Student: The target is an invasion associated locus B family protein from Sphingobium.

Target sequence: MAAEAPTVVAAVHGDWSVLCFADPRVVPACEIAQLARNRGASGTYVAQFSLSCMGAQGPCGVQLLLPPDVDPAEKVLVVLEEEGQPLLVPVSDCTAASCMAAGSLPAAMLDGLEASAACRLEYRDRRGSTQAIPVSLTGFEAAMAEMLLRNGAGDGVSDADADQPLEKNP

Starting binder: SMTKLEILIENIKMKLDFLIFLYEKVKASGSSSSSEDKEKEKRLEIAIKEYKKALEQLEEEKEQ

This is the structural model for those sequences.
Amino acid sequence: MAAEAPTVVAAVHGDWSVLCFADPRVVPACEIAQLARNRGASGTYVAQFSLSCMGAQGPCGVQLLLPPDVDPAEKVLVVLEEEGQPLLVPVSDCTAASCMAAGSLPAAMLDGLEASAACRLEYRDRRGSTQAIPVSLTGFEAAMAEMLLRNGAGDGVSDADADQPLEKNP
Amino acid sequence: SMTKLEILIENIKMKLDFLIFLYEKVKASGSSSSSEDKEKEKRLEIAIKEYKKALEQLEEEKEQ
């Protein structure tokens, strides 16, 4: 009996993590993520910014985990340190411990993130105050490159050619 | 500051905690669920399984 292969591939590039799953039902196989702190380097981790992309031009899924005091009726903003339009991300679900905002990350925003040193997450809390959480983009480009390489980004292979898609019908 | 392995573990834990709460919320919706809700429950179950495997693997590596 041969030993089973590892179920996860993991790496860290600067402040960004790469996590890849072996289950073929997870598509794309890899995601990247960054833990964000409330204030300064000594702050506690209060948020997570994660992306999963099949190709360099997108589409990318974005997920933002935020403190539970997010006003779910308001959009969360991803704001680049450089000039540019922010991305607006709707809140999809909240628990007592956190809220998730999720959506698509357009190619222009992806280009902006790769060209920027930092960004921030801005949200309205339930008291009506605007909160901001800084996000490091140190290692983002390298983490993106590894994710794209492992997701088989590029040409020739499509999800239509997969022989065992996640299907609800038997 | 945290090591690379600890950063990976913390990223997984944060997402996993949310996924577990969401899964339990979706399950509690009961038999009134649409086929879309059943697909969401299945996707969450798969994701939770994979994040738990990742956490177990990385925590074993940390102990070595």
């Amino acid at each position: 009996m041969a030993a089973e292969a590892p179920t996860v591939v993991a790496a860290v590039h600067g402040d960004w993590s790469v996590l890849c799953f072996a289950d073929p039902r997870v598509v794309p196989a890899c995601e990247i993520a960054q833990l964000a702190r409330n204030r300064g380097a000594s702050g506690t981790y209060v948020a997570q910014f994660s992306l999963s992309c099949m190709g360099a031009q997108g589409p990318c899924g974005v997920q933002l985990l935020l403190p539970p005091d997010v006003d779910p009726a308001e959009k969360v903003l991803v704001v680049l340190e450089e000039e540019g339009q922010p991305l607006l991300v709707p809140v999809s679900d909240c628990t007592a411990a956190s809220c998730m905002a999720a959506g698509s990350l357009p190619a222009a925003m992806l280009d902006g993130l790769e060209a920027s040193a930092a960004c921030r997450l801005e949200y309205r809390d339930r008291r009506g105050s605007t909160q901001a959480i800084p996000v490091s983009l140190t290692g983002f480009e390298a983490a993106m490159a590894e994710m794209l390489l492992r997701n088989g980004a590029g040409d020739g292979v499509s999800d239509a050619d997969a022989d065992q898609p996640l299907e609800k019908n038997p | 500051s945290m090591t690379k392995l600890e950063i990976l573990i913390e990223n997984i834990k944060m997402k996993l905690d949310f996924l577990i709460f969401l899964y339990e919320k979706v399950k509690a919706s009961g038999s009134s669920s649409s086929s879309e809700d059943k697909e969401k429950e299945k996707r969450l179950e798969i994701a939770i399984k994979e994040y738990k495997k990742a956490l177990e693997q990385l925590e074993e590596e940390k102990e070595q």

Tutor: Every structure and binding effect here is computed rather than measured.

Student: What happens with the binder's glutamate 10 to glutamine and lysine 15 to glutamine?

Tutor: Glu10 only grazes the target's Leu35, while Lys15 forms a salt bridge with its Glu31 and hydrogen bonds with Ser50 and Gln63. Predicted binding is much weaker, with no reliable placement. Losing the lysine's charge is the likelier cause.

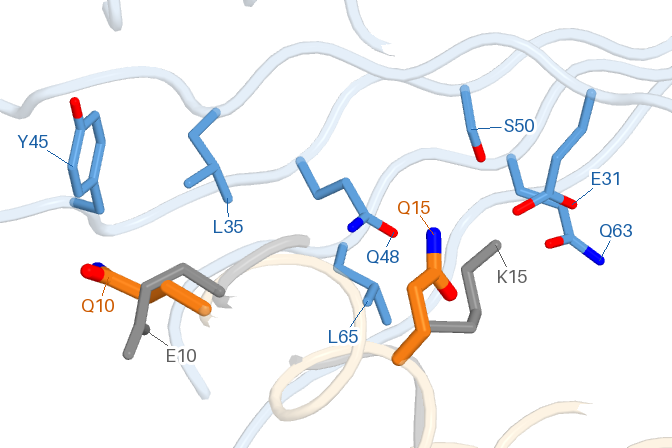
Gln10 and Gln15, overlaid on the template's pose near target Leu35 and Glu31, with old side chains gray, new ones orange and target residues blue. Throughout, dashed lines are the polar contacts of just the one model drawn; some don't hold up in repeat predictions, and the text doesn't count them.

Student: And phenylalanine 18 to asparagine with tyrosine 51 to histidine?

Tutor: Phe18 lies against the target's Leu65, Asp93, Thr95, Ser98, Cys99 and Met100. Tyr51 touches target Leu19 and Phe21 and hydrogen-bonds to Glu31. The calculation disfavors this candidate. Asn18 keeps only Leu65 and Met100, and His51 only Phe21, so both smaller side chains may contribute.

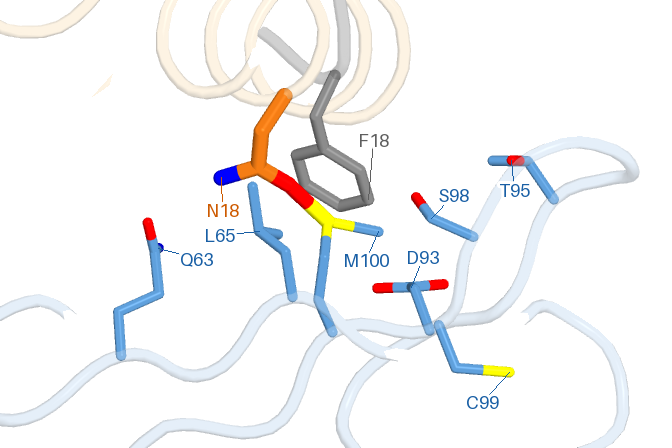
Phenylalanine 18 to asparagine, beside target Leu65, Thr95 and Met100.

Student: What about methionine 2 to arginine and glutamate 10 to lysine?

Tutor: Met2 rests on the target's Tyr45, and Glu10 skims its Leu35. This candidate is predicted to bind far more weakly. Arg2 makes no lasting contact, although Lys10 reaches both Leu35 and Tyr45. The contacts don't explain so large a drop.

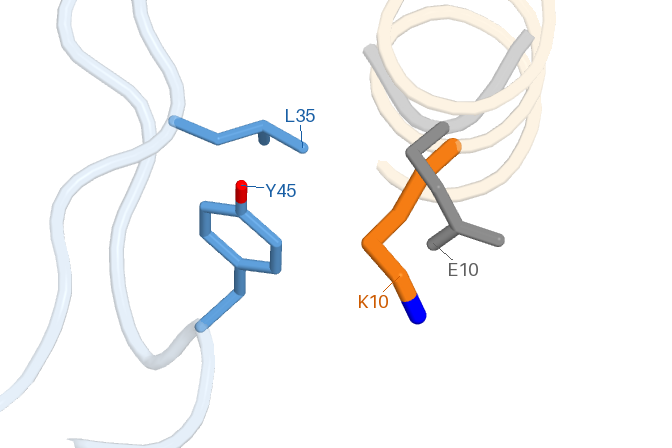
Glutamate 10 to lysine, beside target Leu35 and Tyr45.

Student: Lysine 4 to tryptophan and methionine 14 to arginine?

Tutor: Lys4 touches the target's Val12, and Met14 sits among its Leu35, Tyr45, Ala47, Gln48 and Leu65. The pair is strongly disfavored by the calculation and yields no dependable pose. That largely nonpolar patch probably suits methionine better than a charge, though Trp4 could also interfere.

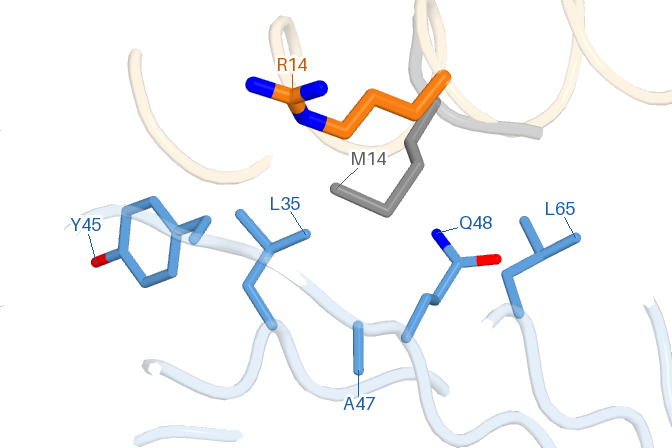
Methionine 14 to arginine, overlaid on the template's pose near target Leu35, Ala47 and Leu65.

Student: How do leucine 8 to lysine and lysine 40 to leucine fare?

Tutor: Leu8 contacts the target's Ala10, Val12 and Ser17, and Lys40 pairs with its Asp93. Predicted binding is far weaker, and the binder's position becomes uncertain. Leucine cannot form that salt bridge, and lysine may fit poorly at 8, but the effects are inseparable.

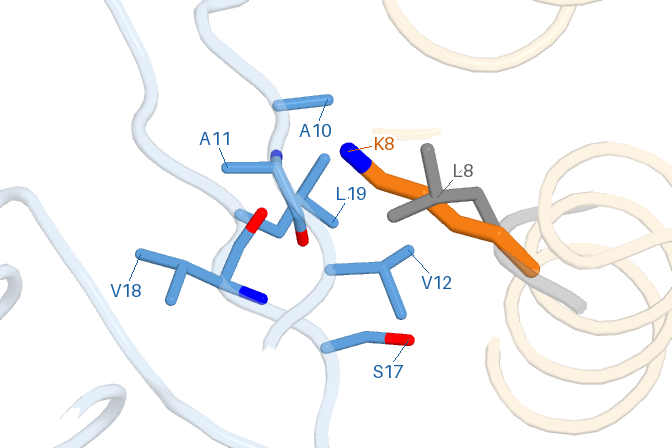
Leucine 8 to lysine, overlaid on the template's pose near target Ala10, Val12 and Ser17.

Student: Glutamate 39 to lysine with leucine 58 to phenylalanine?

Tutor: Glu39 has no steady partner on the target, and Leu58 touches its Ala10. Predicted binding is about the same, so the template stays. Lys39 remains out of contact, while Phe58 adds target Val8. There seems to be room for a ring, but little reward.

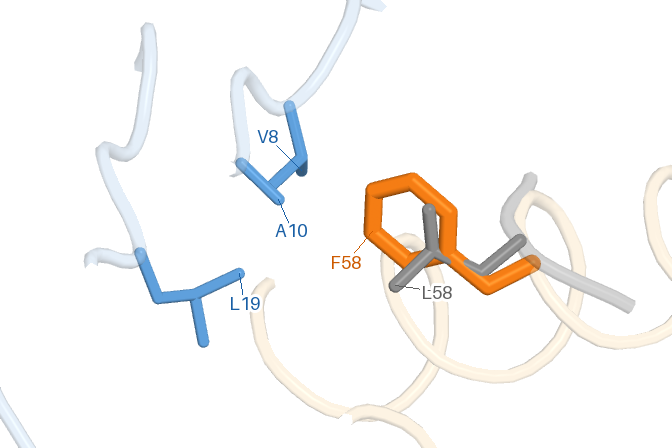
Leucine 58 to phenylalanine, beside target Val8 and Ala10.

Student: And phenylalanine 21 to tyrosine with lysine 62 to alanine?

Tutor: The binder's Phe21 leans on the target's Thr95, while Lys62 makes no regular contact. The calculation shows no real preference, and neither mutation is kept. Tyr21 adds a hydrogen bond to target Cys94's backbone, and binder Lys25 replaces Lys40 opposite target Asp93. An extra hydrogen bond need not pay, perhaps because it displaces one to water.

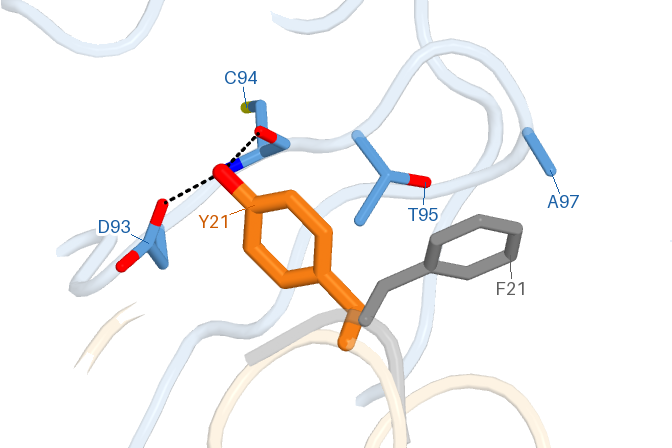
Phenylalanine 21 to tyrosine, beside target Cys94 and Thr95.

Student: What of isoleucine 12 to tryptophan and glutamine 57 to histidine?

Tutor: Ile12 meets the target's Leu19, and Gln57 hydrogen-bonds to its Thr7 and the backbone of Val8. Predicted binding is much weaker, without a trustworthy pose. Tryptophan may be too bulky, or histidine may miss glutamine's bonds.

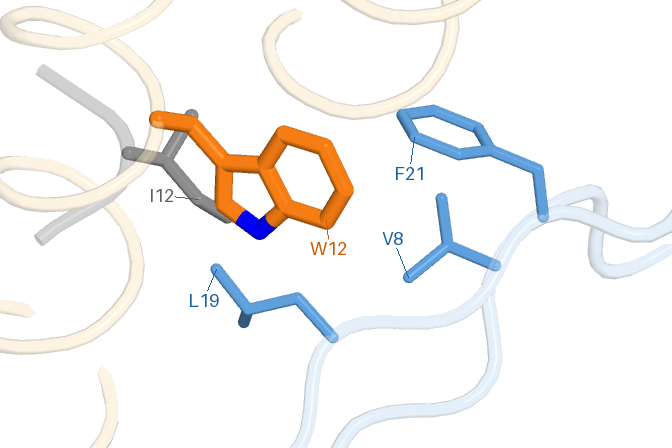
Isoleucine 12 to tryptophan, beside target Val8, Leu19 and Phe21.

Student: Leucine 8 to tyrosine and lysine 15 to methionine?

Tutor: Leu8 lies by the target's Ala10, Val12 and Ser17, and Lys15 bonds to its Glu31, Ser50 and Gln63. The calculation heavily disfavors this candidate and cannot place it confidently. Methionine offers length without charge. Both replacements of Lys15 accompany a lost pose, suggesting its amino group matters, though neither comes alone.

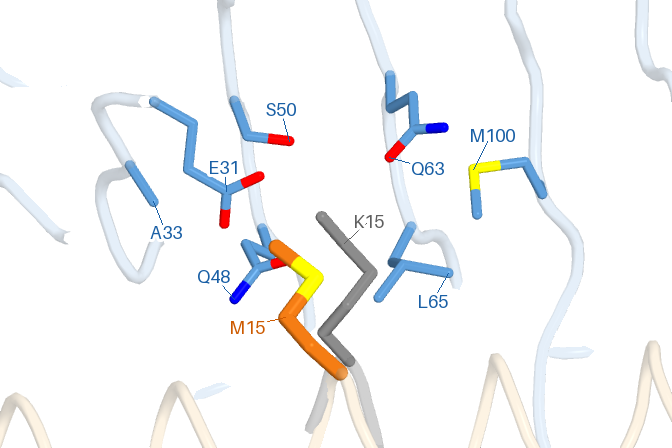
Lysine 15 to methionine, overlaid on the template's pose near target Glu31, Ser50 and Gln63.

Student: Glutamate 10 to leucine and phenylalanine 21 to histidine?

Tutor: Glu10 brushes the target's Leu35, and binder Phe21 touches its Thr95. This candidate is predicted to bind more tightly and becomes the template. Leu10 settles against target Leu35 and Tyr45, as does binder Ile7. His21 keeps Thr95 and hydrogen-bonds to target Asp93. The nonpolar packing, the new bond or both could be responsible.

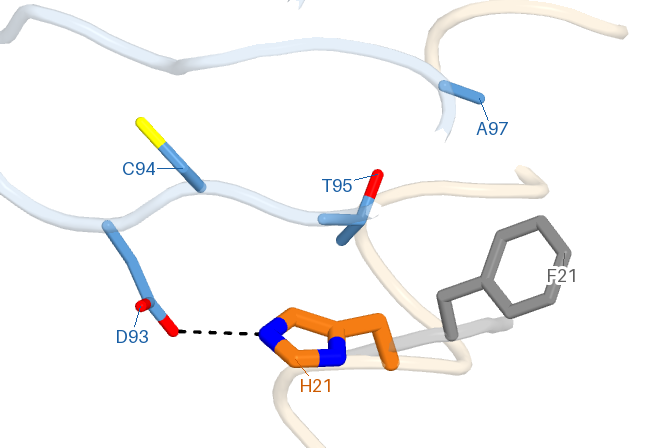
Phenylalanine 21 to histidine, beside target Asp93 and Thr95.

Student: What about phenylalanine 18 to arginine and isoleucine 48 to valine?

Tutor: Phe18 covers the target's Leu65, Asp93, Thr95, Cys99 and Met100, whereas Ile48 has no stable target contact. Predicted binding is far weaker than the template's. Arg18 gains a salt bridge with Asp93 but loses Thr95 and Cys99. The charge pair apparently cannot replace the ring, although Val48 might affect the binder's fold.

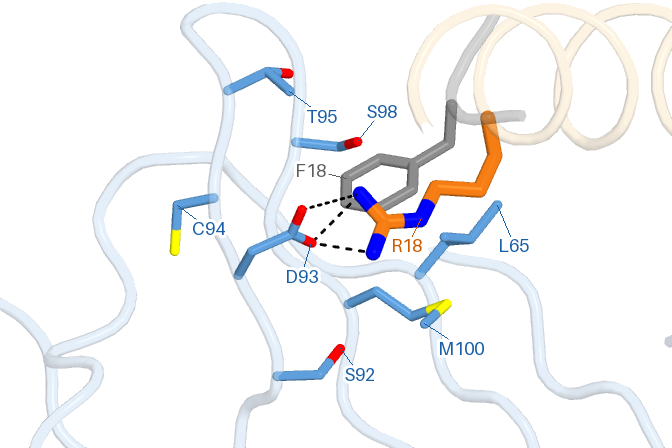
Phenylalanine 18 to arginine, beside target Leu65, Asp93 and Met100.

Student: And leucine 8 to histidine with phenylalanine 18 to arginine?

Tutor: Leu8 now barely reaches the target's Ala10 and Ser17, and Phe18 occupies the patch around its Leu65 and Met100. The calculation strongly disfavors the pair. The binder shifts, with His8 bonding to target Thr7's backbone and Arg18 contacting only Leu65 and Asp93. Arginine, shared with the previous candidate, is the likelier cause.

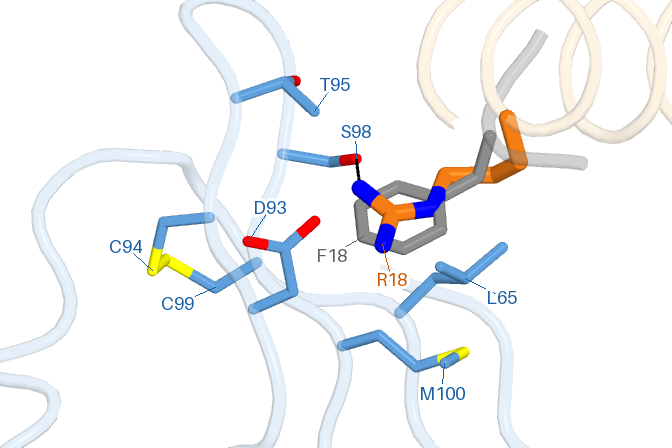
Phenylalanine 18 to arginine, with target Leu65, Asp93 and Cys99.

Student: Phenylalanine 18 to leucine and glutamine 57 to valine?

Tutor: Phe18 spans the target's Leu65, Thr95, Cys99 and their neighbors, while Gln57 touches its Pro6 and bonds to the backbone of Thr7 and Val8. This candidate is predicted to bind much more weakly. Leu18 retains only Leu65 and Met100, and Val57 loses contact. Being nonpolar may not suffice at 18, though the missing hydrogen bonds could matter too.

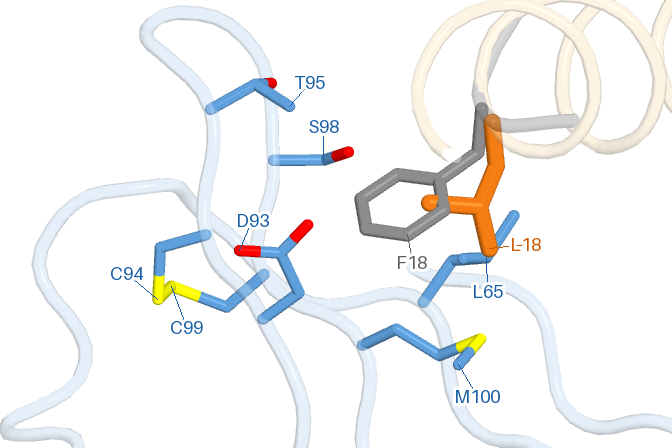
Phenylalanine 18 to leucine, beside target Leu65, Thr95 and Met100.

Student: How about asparagine 11 to phenylalanine and methionine 14 to tyrosine?

Tutor: Asn11 touches the target's Leu35 and hydrogen-bonds to its Gln48, and Met14 contacts its Leu35, Ala47 and Leu65. Predicted binding is much weaker. Phe11 reaches target Leu19, Ala33 and Ser50, but Tyr14 trades all of methionine's partners for Gln48. Two rigid rings a helical turn apart may fit this surface poorly.

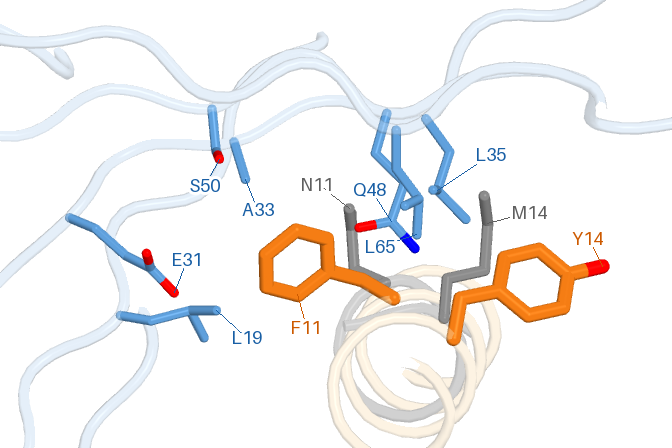
Asparagine 11 to phenylalanine and methionine 14 to tyrosine, near target Ala33, Leu35 and Gln48.

Student: Leucine 10 to asparagine and phenylalanine 18 to methionine?

Tutor: Leu10 rests on the target's Leu35 and Tyr45, and Phe18 on the patch around its Leu65 and Met100. The calculation disfavors this candidate. Asn10 scarcely touches leucine's partners, while Met18 keeps all of phenylalanine's except Asp93. Reduced packing at either position could explain it.

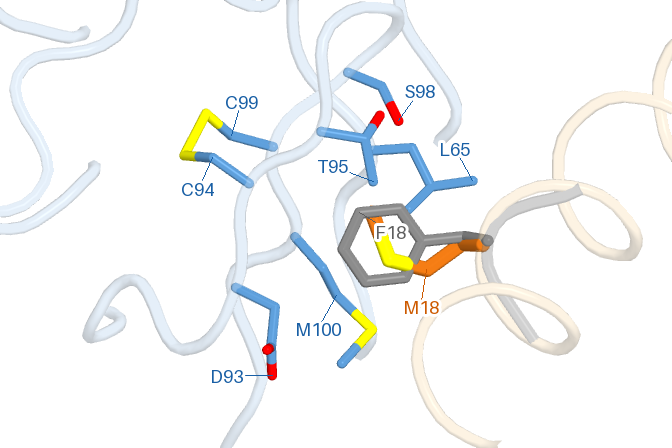
Phenylalanine 18 to methionine, beside target Leu65, Cys99 and Met100.

Student: Leucine 8 to histidine and asparagine 11 to methionine?

Tutor: Leu8 grazes the target's Ala10 and Ser17, and Asn11 contacts its Leu35 and Gln48. Predicted binding is stronger, and this becomes the template. His8 touches target Val9 and hydrogen-bonds to Ser17. Met11 lies along target Ala33, Gln34, Leu35 and Gln48, keeping the backbone hydrogen bond to Gln48. A flexible nonpolar chain plausibly suits these strands, though either mutation may supply the gain.

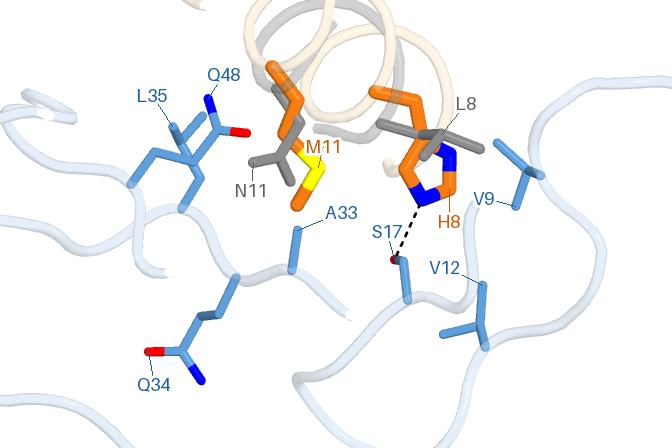
Leucine 8 to histidine and asparagine 11 to methionine, near target Ser17, Ala33 and Gln48.

Student: Which design comes out best overall?

Tutor: That one, which carries His8, Leu10, Met11 and His21 and is predicted to bind more tightly than the starting binder.

Final sequence: SMTKLEIHILMIKMKLDFLIHLYEKVKASGSSSSSEDKEKEKRLEIAIKEYKKALEQLEEEKEQ

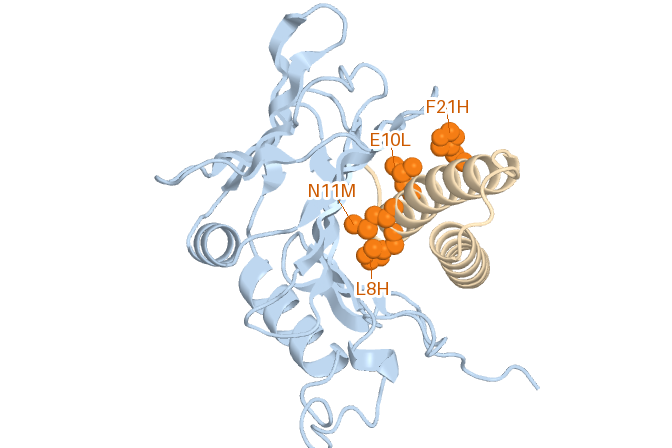
The final complex, with the target pale blue, the binder pale orange and side chains that differ from the start as orange spheres.

Student: So what does this target want from a binder?

Tutor: Mutations come in pairs, so individual preferences are inferences. The binder's first helix carries most of the interface. The predictions favor Lys15 facing target Glu31, Ser50 and Gln63, Phe18 over target Leu65 and Met100, and nonpolar Leu10, Met11 and Met14 around target Leu35. On either side, they favor His8 and His21, which hydrogen-bond to target Ser17 and Asp93. On the second helix, they support keeping Tyr51 and Gln57 with their hydrogen-bonding groups.

They disfavor candidates that remove the charge at 15, replace the ring at 18, or put arginine or tyrosine at 14 or tryptophan at 12.